Our target today is the Ada DNA repair metal-binding domain-containing protein, a bacterial sequence that may be one domain of a larger protein. Ada-type proteins are best known for repairing alkylated DNA. The chain, numbered from its first residue, reads: MELLRSDGARWNAMVNKRLDGLDPFVIAVRTTGIYCRVGCPARTPHRENIVFMDSAGQAREAGFRACKRCRPDAGDLSPWRSARDR

The binder is a minibinder of 91 residues, and the template we begin with is this: SVRRRIRTLIRRLRILIRRLRRVRDSDPEAVRQVIQAIVSLADELLDLLEEERGSGGMSAAEIDAQEDIVDLFYYAAYNPDDDEVLDAAAS

Here is the predicted structure of the unmutated complex.
Amino acid sequence: MELLRSDGARWNAMVNKRLDGLDPFVIAVRTTGIYCRVGCPARTPHRENIVFMDSAGQAREAGFRACKRCRPDAGDLSPWRSARDR
Amino acid sequence: SVRRRIRTLIRRLRILIRRLRRVRDSDPEAVRQVIQAIVSLADELLDLLEEERGSGGMSAAEIDAQEDIVDLFYYAAYNPDDDEVLDAAAS
Repeated sequence: MELLRSDGARWNAMVNKRLDGLDPFVIAVRTTGIYCRVGCPARTPHRENIVFMDSAGQAREAGFRACKRCRPDAGDLSPWRSARDR
Repeated sequence: SVRRRIRTLIRRLRILIRRLRRVRDSDPEAVRQVIQAIVSLADELLDLLEEERGSGGMSAAEIDAQEDIVDLFYYAAYNPDDDEVLDAAAS
């Protein structure tokens, strides 16, 4: 249970762009007020500027808005896939 | 033209990156305001590219290349204290 939500495991999943067995989560960026899904094509922010959150709803309640590249508000929170990968 | 609009938005974004560098050590509220302006213009550029992808005026490869450039501006907004990042976005 705890391993599915640990910050270290979430960091590794974000870097690898795969959930690797973790529950879905979002990546909130403090400097911009934007939240992303795992696999966002944008480059990884520095760790100090990131807050991991459990859901899009949690991020919206905290005042973050959805990223336009990876659209974490559309569909489920599966890792982002480019149109090329479909 | 769409390509001219893209060039104009990129020029404006580069101006904002240079402003970010000038204010980041002295005025936290100005930094927040510049970051929001960068993100707003980058969002505008993504909207333009998405519209262009639907209309077919630019090739998919051209659009993908412009999205990669847009990613540099977001990355600068994510990491406003990183000189290498700001240099890449401004070049």

Let me walk you around the site on the target. One part is fairly neutral: Val29, Thr31, Thr32 and Ile34. Then comes a loop running through Pro41, Ala42, Arg43, Thr44, Pro45 and His46, with Asn49 nearby. The remaining part is strongly basic, with Arg65, Lys68, Arg69 and Arg71. The binder meets all this with its second and third helices and the loop that follows. Its Ile35 and Val39 cover the neutral part, several acidic residues face the basic part, and Tyr75, Tyr78 and Asn79 reach the loop around Arg43 to His46.

Please keep one thing in mind throughout: the structures and the effects I describe are all computed by a model, so they are plausible but untested at the bench.

We start on the binder's second helix with D43A. In the template, Asp43 forms a salt bridge with the target's Arg65 and packs against its Lys68. The D43A variant shows reduced predicted binding to the target, so the template stays as it is. Ala43 still packs against Lys68, but the salt bridge is gone. The likely reason is simple: alanine has no charge to offer Arg65.

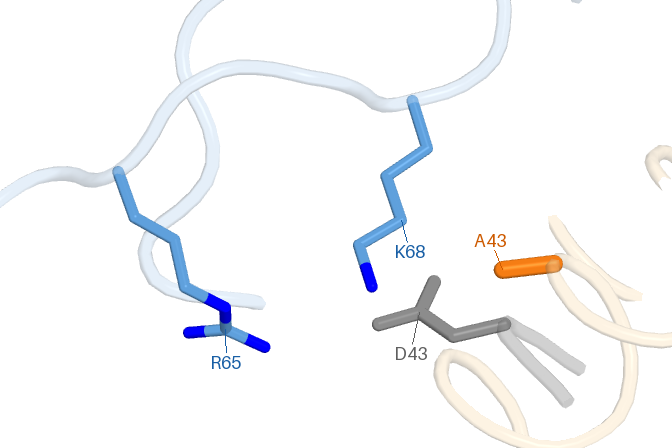
The D43A substitution, with the old side chain in gray, the new one in orange, and the target's Arg65 and Lys68 in blue. Each close-up shows one of several predicted models, with close polar atoms joined by dashes; the text follows the consensus of the predictions, so the two can differ.

The next variant carries two substitutions, V39I on the second helix and D71T on the third. Val39 packs against the target's Thr32 and Ile34, while Asp71 makes a salt bridge with Arg69. Next to the template, the V39I, D71T variant is predicted to bind the target far worse, and it is set aside. Ile39 keeps both of the valine's neighbors. Thr71 packs against Ala42 and hydrogen-bonds to Arg69, but it carries no charge, which may be part of the problem. With two changes made together, we can't assign the loss to either.

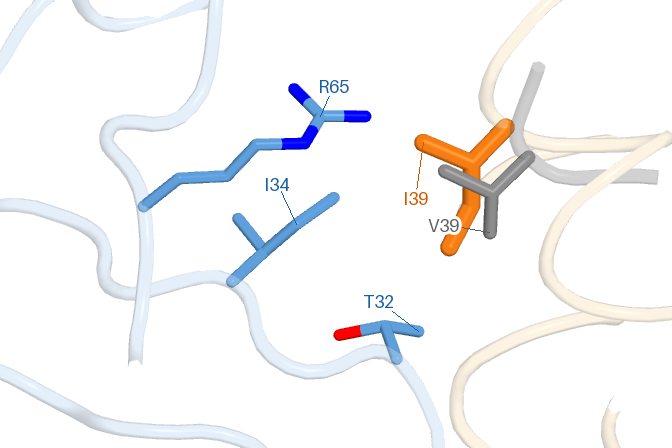
The V39I substitution, beside the target's Thr32, Ile34 and Arg65.

Now L46I, also on the second helix. Leu46 packs against the target's Arg69. It is the L46I variant whose binding we assess here, and that binding is predicted to be stronger than the template's. Ile46 now packs against both Lys68 and Arg69. Nearby, the binder's Asp47 adds packing on Lys68, and its Glu67 adds packing on Arg69. The branched side chain probably fits better against these two long residues. L46I is carried forward into the template.

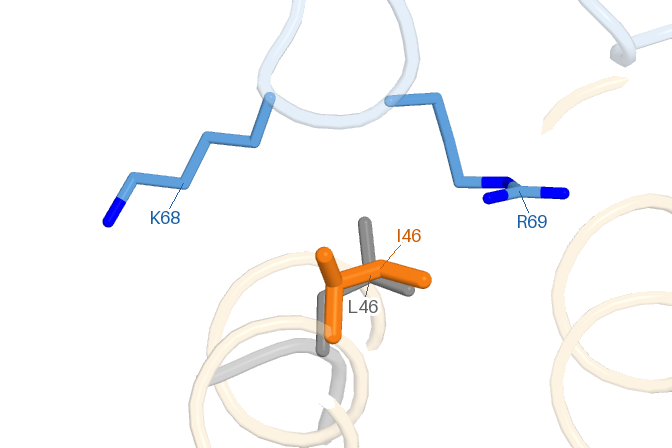
The L46I substitution, beside the target's Lys68 and Arg69.

Next, D43T and D64W together. Asp43 still has its salt bridge with Arg65 and its packing on Lys68; Asp64, at the third helix, comes only marginally near the target's Arg84. We score the D43T, D64W variant, and the computed verdict is strongly detrimental. The template stands. Thr43 keeps the Lys68 packing without the salt bridge, and Trp64 settles on nothing in the target. Packing by Ile46 and Asp47 on Lys68, and by Glu67 on Arg69, disappears as well. Losing two acidic side chains near a basic surface likely hurts, though the pair can't be separated.

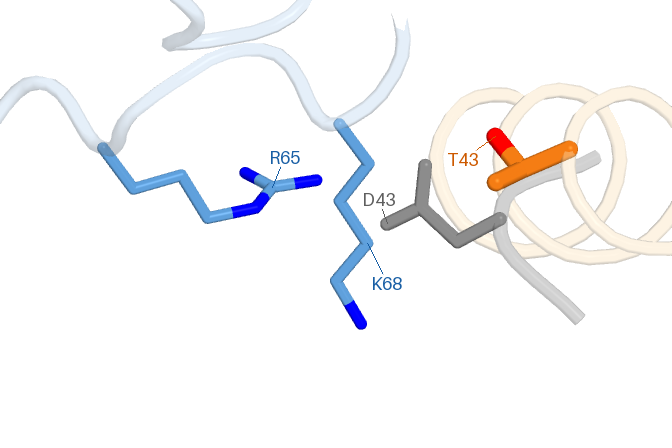
The D43T substitution, beside the target's Arg65 and Lys68.

We move to the third helix for E67R. Glu67 packs against the target's Arg69 and forms a salt bridge with it. E67R likely makes the binder, relative to the template, a looser one, so it is not kept. Arg67 now sits close to Arg69, and the packing of Ile46 and Asp47 on Lys68 is lost. Two positive charges side by side should repel each other, which is the probable cause.

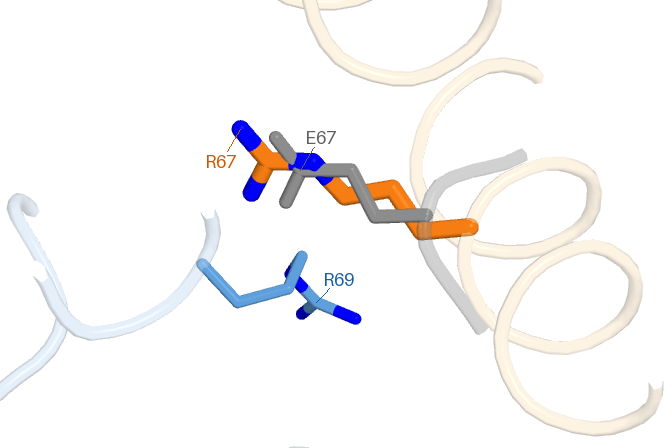
The E67R substitution, beside the target's Arg69.

The following variant pairs D47Y with Y75Q. Asp47, on the second helix, packs on Lys68 and forms a salt bridge with it; Tyr75, on the third, packs against the target's Arg43. The D47Y, Y75Q variant shows reduced predicted binding, and the template is unchanged. Tyr47 finds no lasting partner on the target. Gln75 packs on Ala42 and Arg43 and hydrogen-bonds to Arg43, while the binder's Asp71 and Asn79 gain packing on Pro41 and Pro45. Those gains evidently don't compensate. The lost charge opposite Lys68 may matter, but the two substitutions remain entangled.

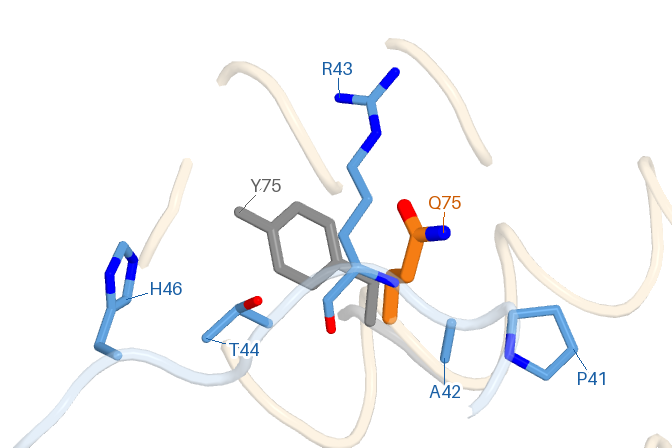
The Y75Q substitution, beside the target's Pro41, Ala42, Arg43, Thr44 and His46.

Next door on the third helix is Y74W. Tyr74 packs against the target's Arg69. Next to the template, the Y74W variant is predicted to bind the target far worse, and it goes no further. Trp74 packs on Ile34 instead of Arg69, and Asp47 loses its packing on Lys68. Both side chains are aromatic, so the larger size of tryptophan is the likelier culprit.

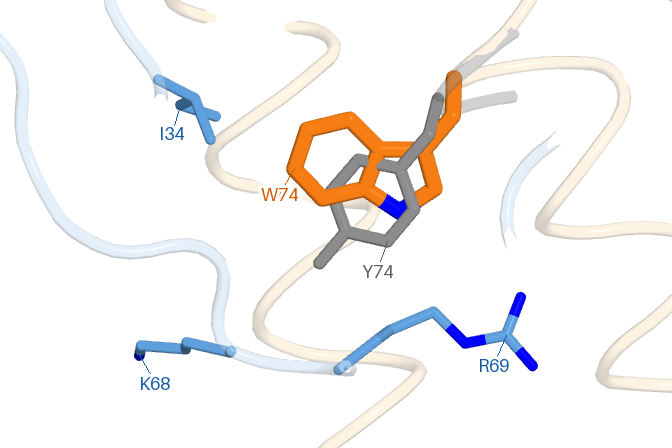
The Y74W substitution, beside the target's Ile34, Lys68 and Arg69.

Back to the second helix, and I35Q. Ile35 packs against the target's Thr31 and Thr32. It is the I35Q variant we assess now, and its predicted binding is much weaker than the template's, which therefore stays. The model can't place this variant reliably on the target, so there are no new contacts to trust. Plausibly, a polar glutamine is a poor stand-in for a hydrophobic isoleucine here.

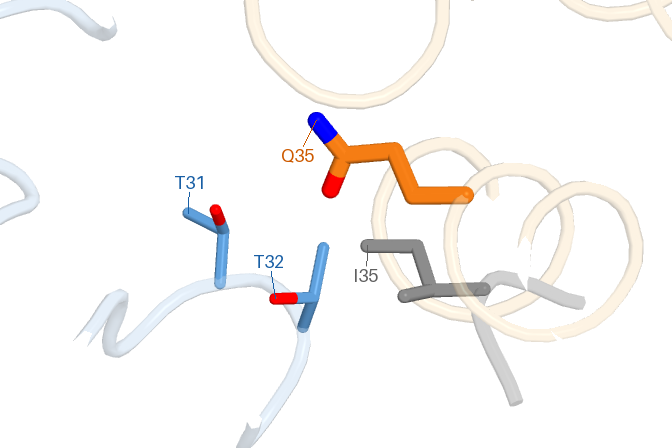
The I35Q substitution, beside the target's Thr31 and Thr32.

D25R takes us to a loop before the second helix. Asp25 has no lasting contact with the target. We score the D25R variant, and the computed verdict is beneficial. Arg25 doesn't settle on the target either, so the contacts leave this gain unexplained. D25R joins L46I in the template.

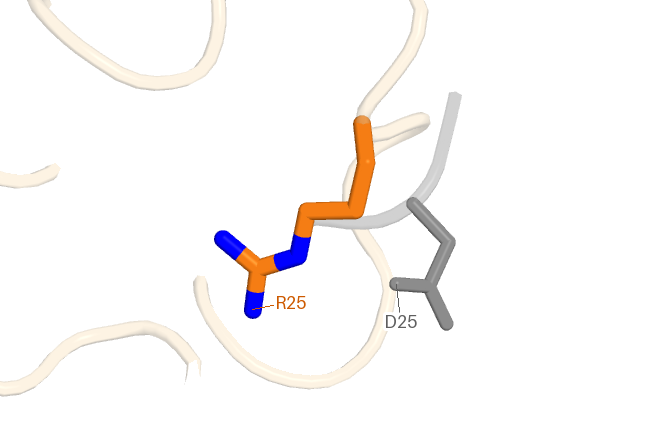
The D25R substitution, with no target residue close enough to be drawn.

Now D71K, on the third helix. In the current template, Asp71 packs on the target's Ala42 and keeps its salt bridge with Arg69. D71K likely makes the binder, relative to the template, a much looser one, and it is dropped. Again the model gives no dependable placement. Swapping a negative charge for a positive one opposite Arg69 would be expected to turn attraction into repulsion.

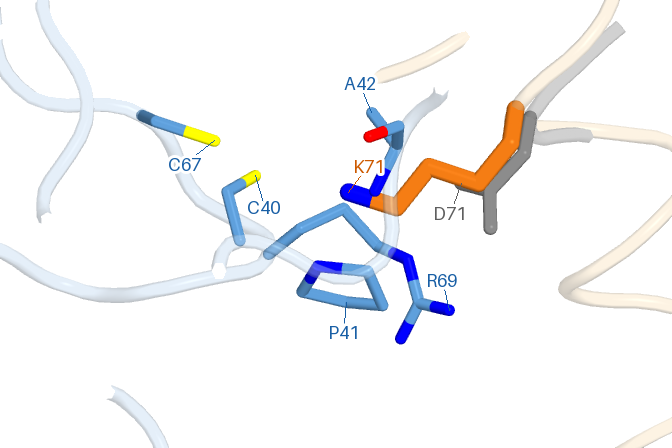
The D71K substitution, laid onto the earlier design's pose, with the target's Cys40, Pro41, Ala42, Cys67 and Arg69.

We return to position 67 with E67M. Glu67 packs on the target's Arg69 and forms a salt bridge with it. The E67M variant shows essentially unchanged predicted binding, so the template keeps its glutamate. Met67 still packs on Arg69 but has no charge. Packing alone may be enough at this position.

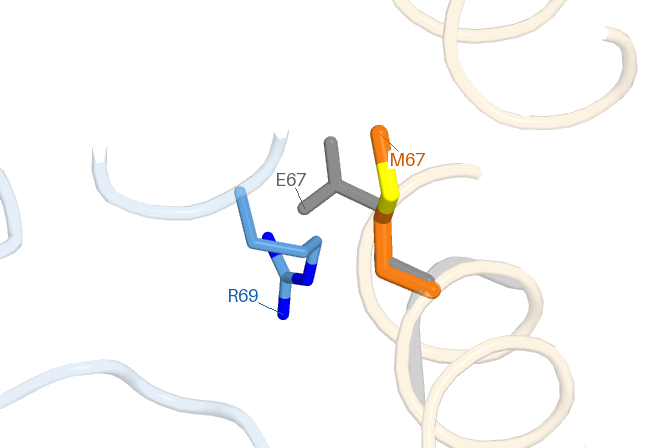
The E67M substitution, beside the target's Arg69.

D71E is a smaller change: same charge, slightly longer side chain. Asp71 packs on Ala42 and pairs with Arg69. Next to the template, the D71E variant is predicted to bind the target far worse, and it is not kept. Yet Glu71 retains the salt bridge and the Ala42 packing, adds packing on Arg43, and hydrogen-bonds to Arg43's backbone. Elsewhere, Glu67 loses its packing on Arg69. The contact list doesn't really account for so large a drop; the extra length may simply fit badly.

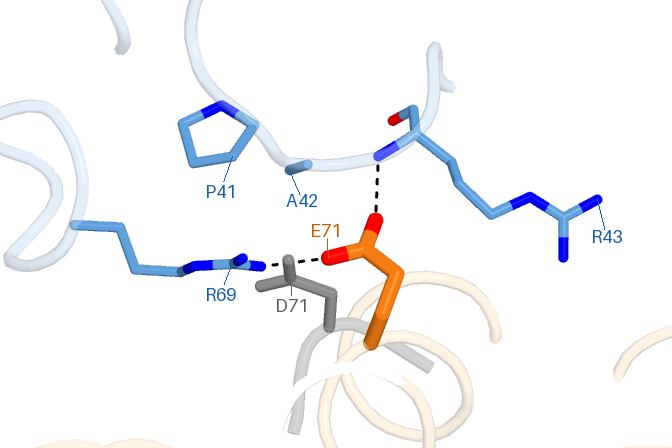
The D71E substitution, beside the target's Pro41, Ala42, Arg43 and Arg69.

Then I35H. Ile35 is still packing on Thr31 and Thr32 of the target. It is the I35H variant under assessment, and its predicted binding is much weaker than the template's, which stays in place. His35 hydrogen-bonds to Thr31's backbone and packs on Thr32. In exchange, the binder's Gln36 loses its hydrogen bond to Thr32's backbone, Val39 its packing on Thr32, and Tyr74 its packing on Arg69. Once more, a polar side chain probably suits this spot less than a hydrophobic one.

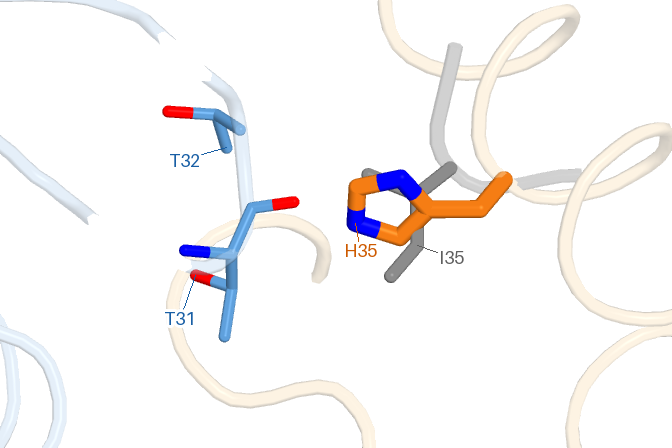
The I35H substitution, beside the target's Thr31 and Thr32.

Another pair: V39I with N79D. Val39 packs on Thr32 and Ile34. Asn79, in the loop after the third helix, packs on His46 and hydrogen-bonds to His46's backbone and to Asn49. We score the V39I, N79D variant, and the computed verdict is severely detrimental, so neither substitution is adopted. Ile39 keeps the valine's contacts. Asp79 keeps those of the asparagine and adds packing on Pro45 and a salt bridge with Arg43. Tyr75 and Asp82 also gain contacts, but Ile35 loses its packing on both threonines and Asp71 its packing on Ala42. That lost packing may outweigh the new salt bridge, though which substitution causes it is unclear.

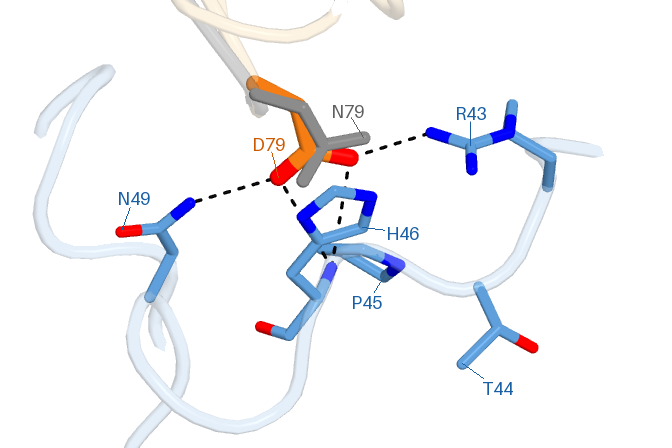
The N79D substitution, beside the target's Arg43, Thr44, Pro45, His46 and Asn49.

Position 67 comes up again with E67L. Glu67 offers the same packing and salt bridge to Arg69 as before. E67L likely makes the binder, relative to the template, neither tighter nor looser, and the glutamate stays. Leu67 packs on Arg69 without a charge. As with methionine, packing seems to make up for the missing salt bridge.

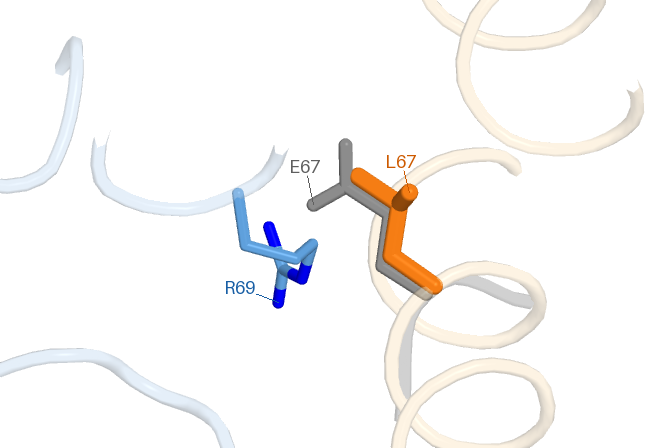
The E67L substitution, beside the target's Arg69.

Now E29R together with L72T. Glu29, on the second helix, has no lasting contact with the target, and Leu72, on the third, only grazes Arg43. The E29R, L72T variant shows improved predicted binding, and both substitutions enter the template. Neither Arg29 nor Thr72 holds a steady contact with the target. The interface therefore doesn't explain the gain, nor does it say which substitution brings it.

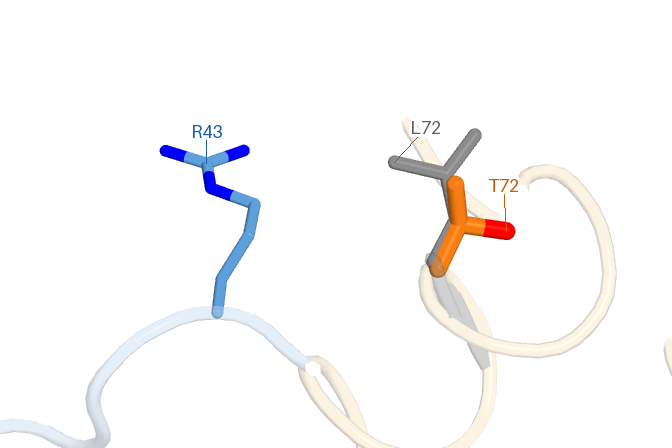
The L72T substitution, beside the target's Arg43.

We go to the loop after the third helix for P80V and D82V. Pro80 packs on the target's Thr31, and Asp82 hydrogen-bonds to His46. Next to the template, the P80V, D82V variant is predicted to bind the target far worse, and the template holds. Neither valine keeps a steady contact, although Asp71 and Asn79 gain packing on Pro41 and Pro45. Valine can't replace the hydrogen bond of Asp82, which likely contributes, but the two losses come as a package.

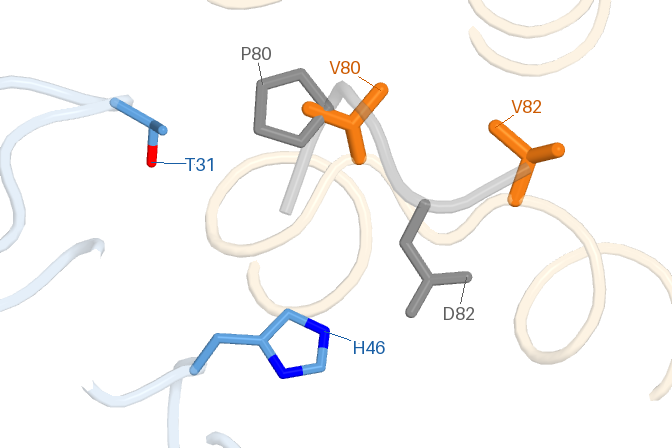
The P80V and D82V substitutions, beside the target's Thr31 and His46.

Finally, Y75T on the third helix. Tyr75 packs against the target's Arg43. It is the Y75T variant we assess, and its predicted binding is weaker than the template's, so the tyrosine remains. Thr75 still packs on Arg43 and hydrogen-bonds to its backbone, while Asp71 and Asn79 pick up packing on Pro41 and Pro45. The smaller, non-aromatic side chain probably covers Arg43 less well.

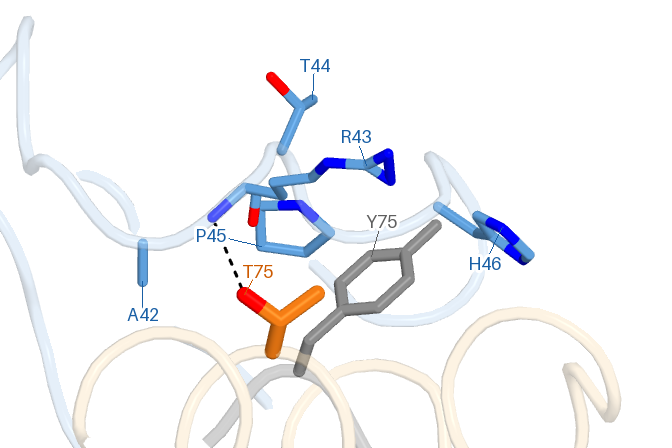
The Y75T substitution, beside the target's Ala42, Arg43, Thr44, Pro45 and His46.

The best design overall is thus the starting one with L46I, D25R, E29R and L72T, and it is predicted to bind much better than the start: SVRRRIRTLIRRLRILIRRLRRVRRSDPRAVRQVIQAIVSLADELIDLLEEERGSGGMSAAEIDAQEDIVDTFYYAAYNPDDDEVLDAAAS

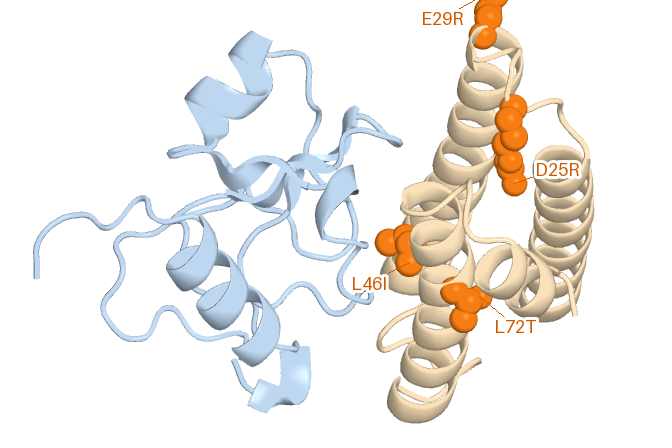
The whole final complex, target in pale blue and binder in pale orange, with the side chains that differ from the start shown as orange spheres.

So what does this target want from a binder? The predictions favor a hydrophobic side chain at position 35, over Thr31 and Thr32; both polar replacements fare far worse. At 46 they favor isoleucine over leucine, against Lys68 and Arg69. Facing the basic part, they favor aspartate at 43, where alanine alone already costs binding, and above all at 71, where even glutamate does badly. Position 67 is more tolerant: glutamate, methionine and leucine look equivalent, but arginine does not. The general warning is to keep positive charge away from Arg69.

On the third helix, tyrosine is favored at 74, where tryptophan is much worse, and at 75, where threonine is worse. Other lessons are softer. Asp47, Asn79, Pro80 and Asp82 all make contacts worth keeping, but they change only alongside something else, and the same goes for Val39. Tyr78, which touches much of the site, is never varied, so its importance is only suggested by its contacts. And the gains from D25R and from E29R with L72T remind us that residues away from the interface can matter to the prediction, for reasons the contacts don't reveal.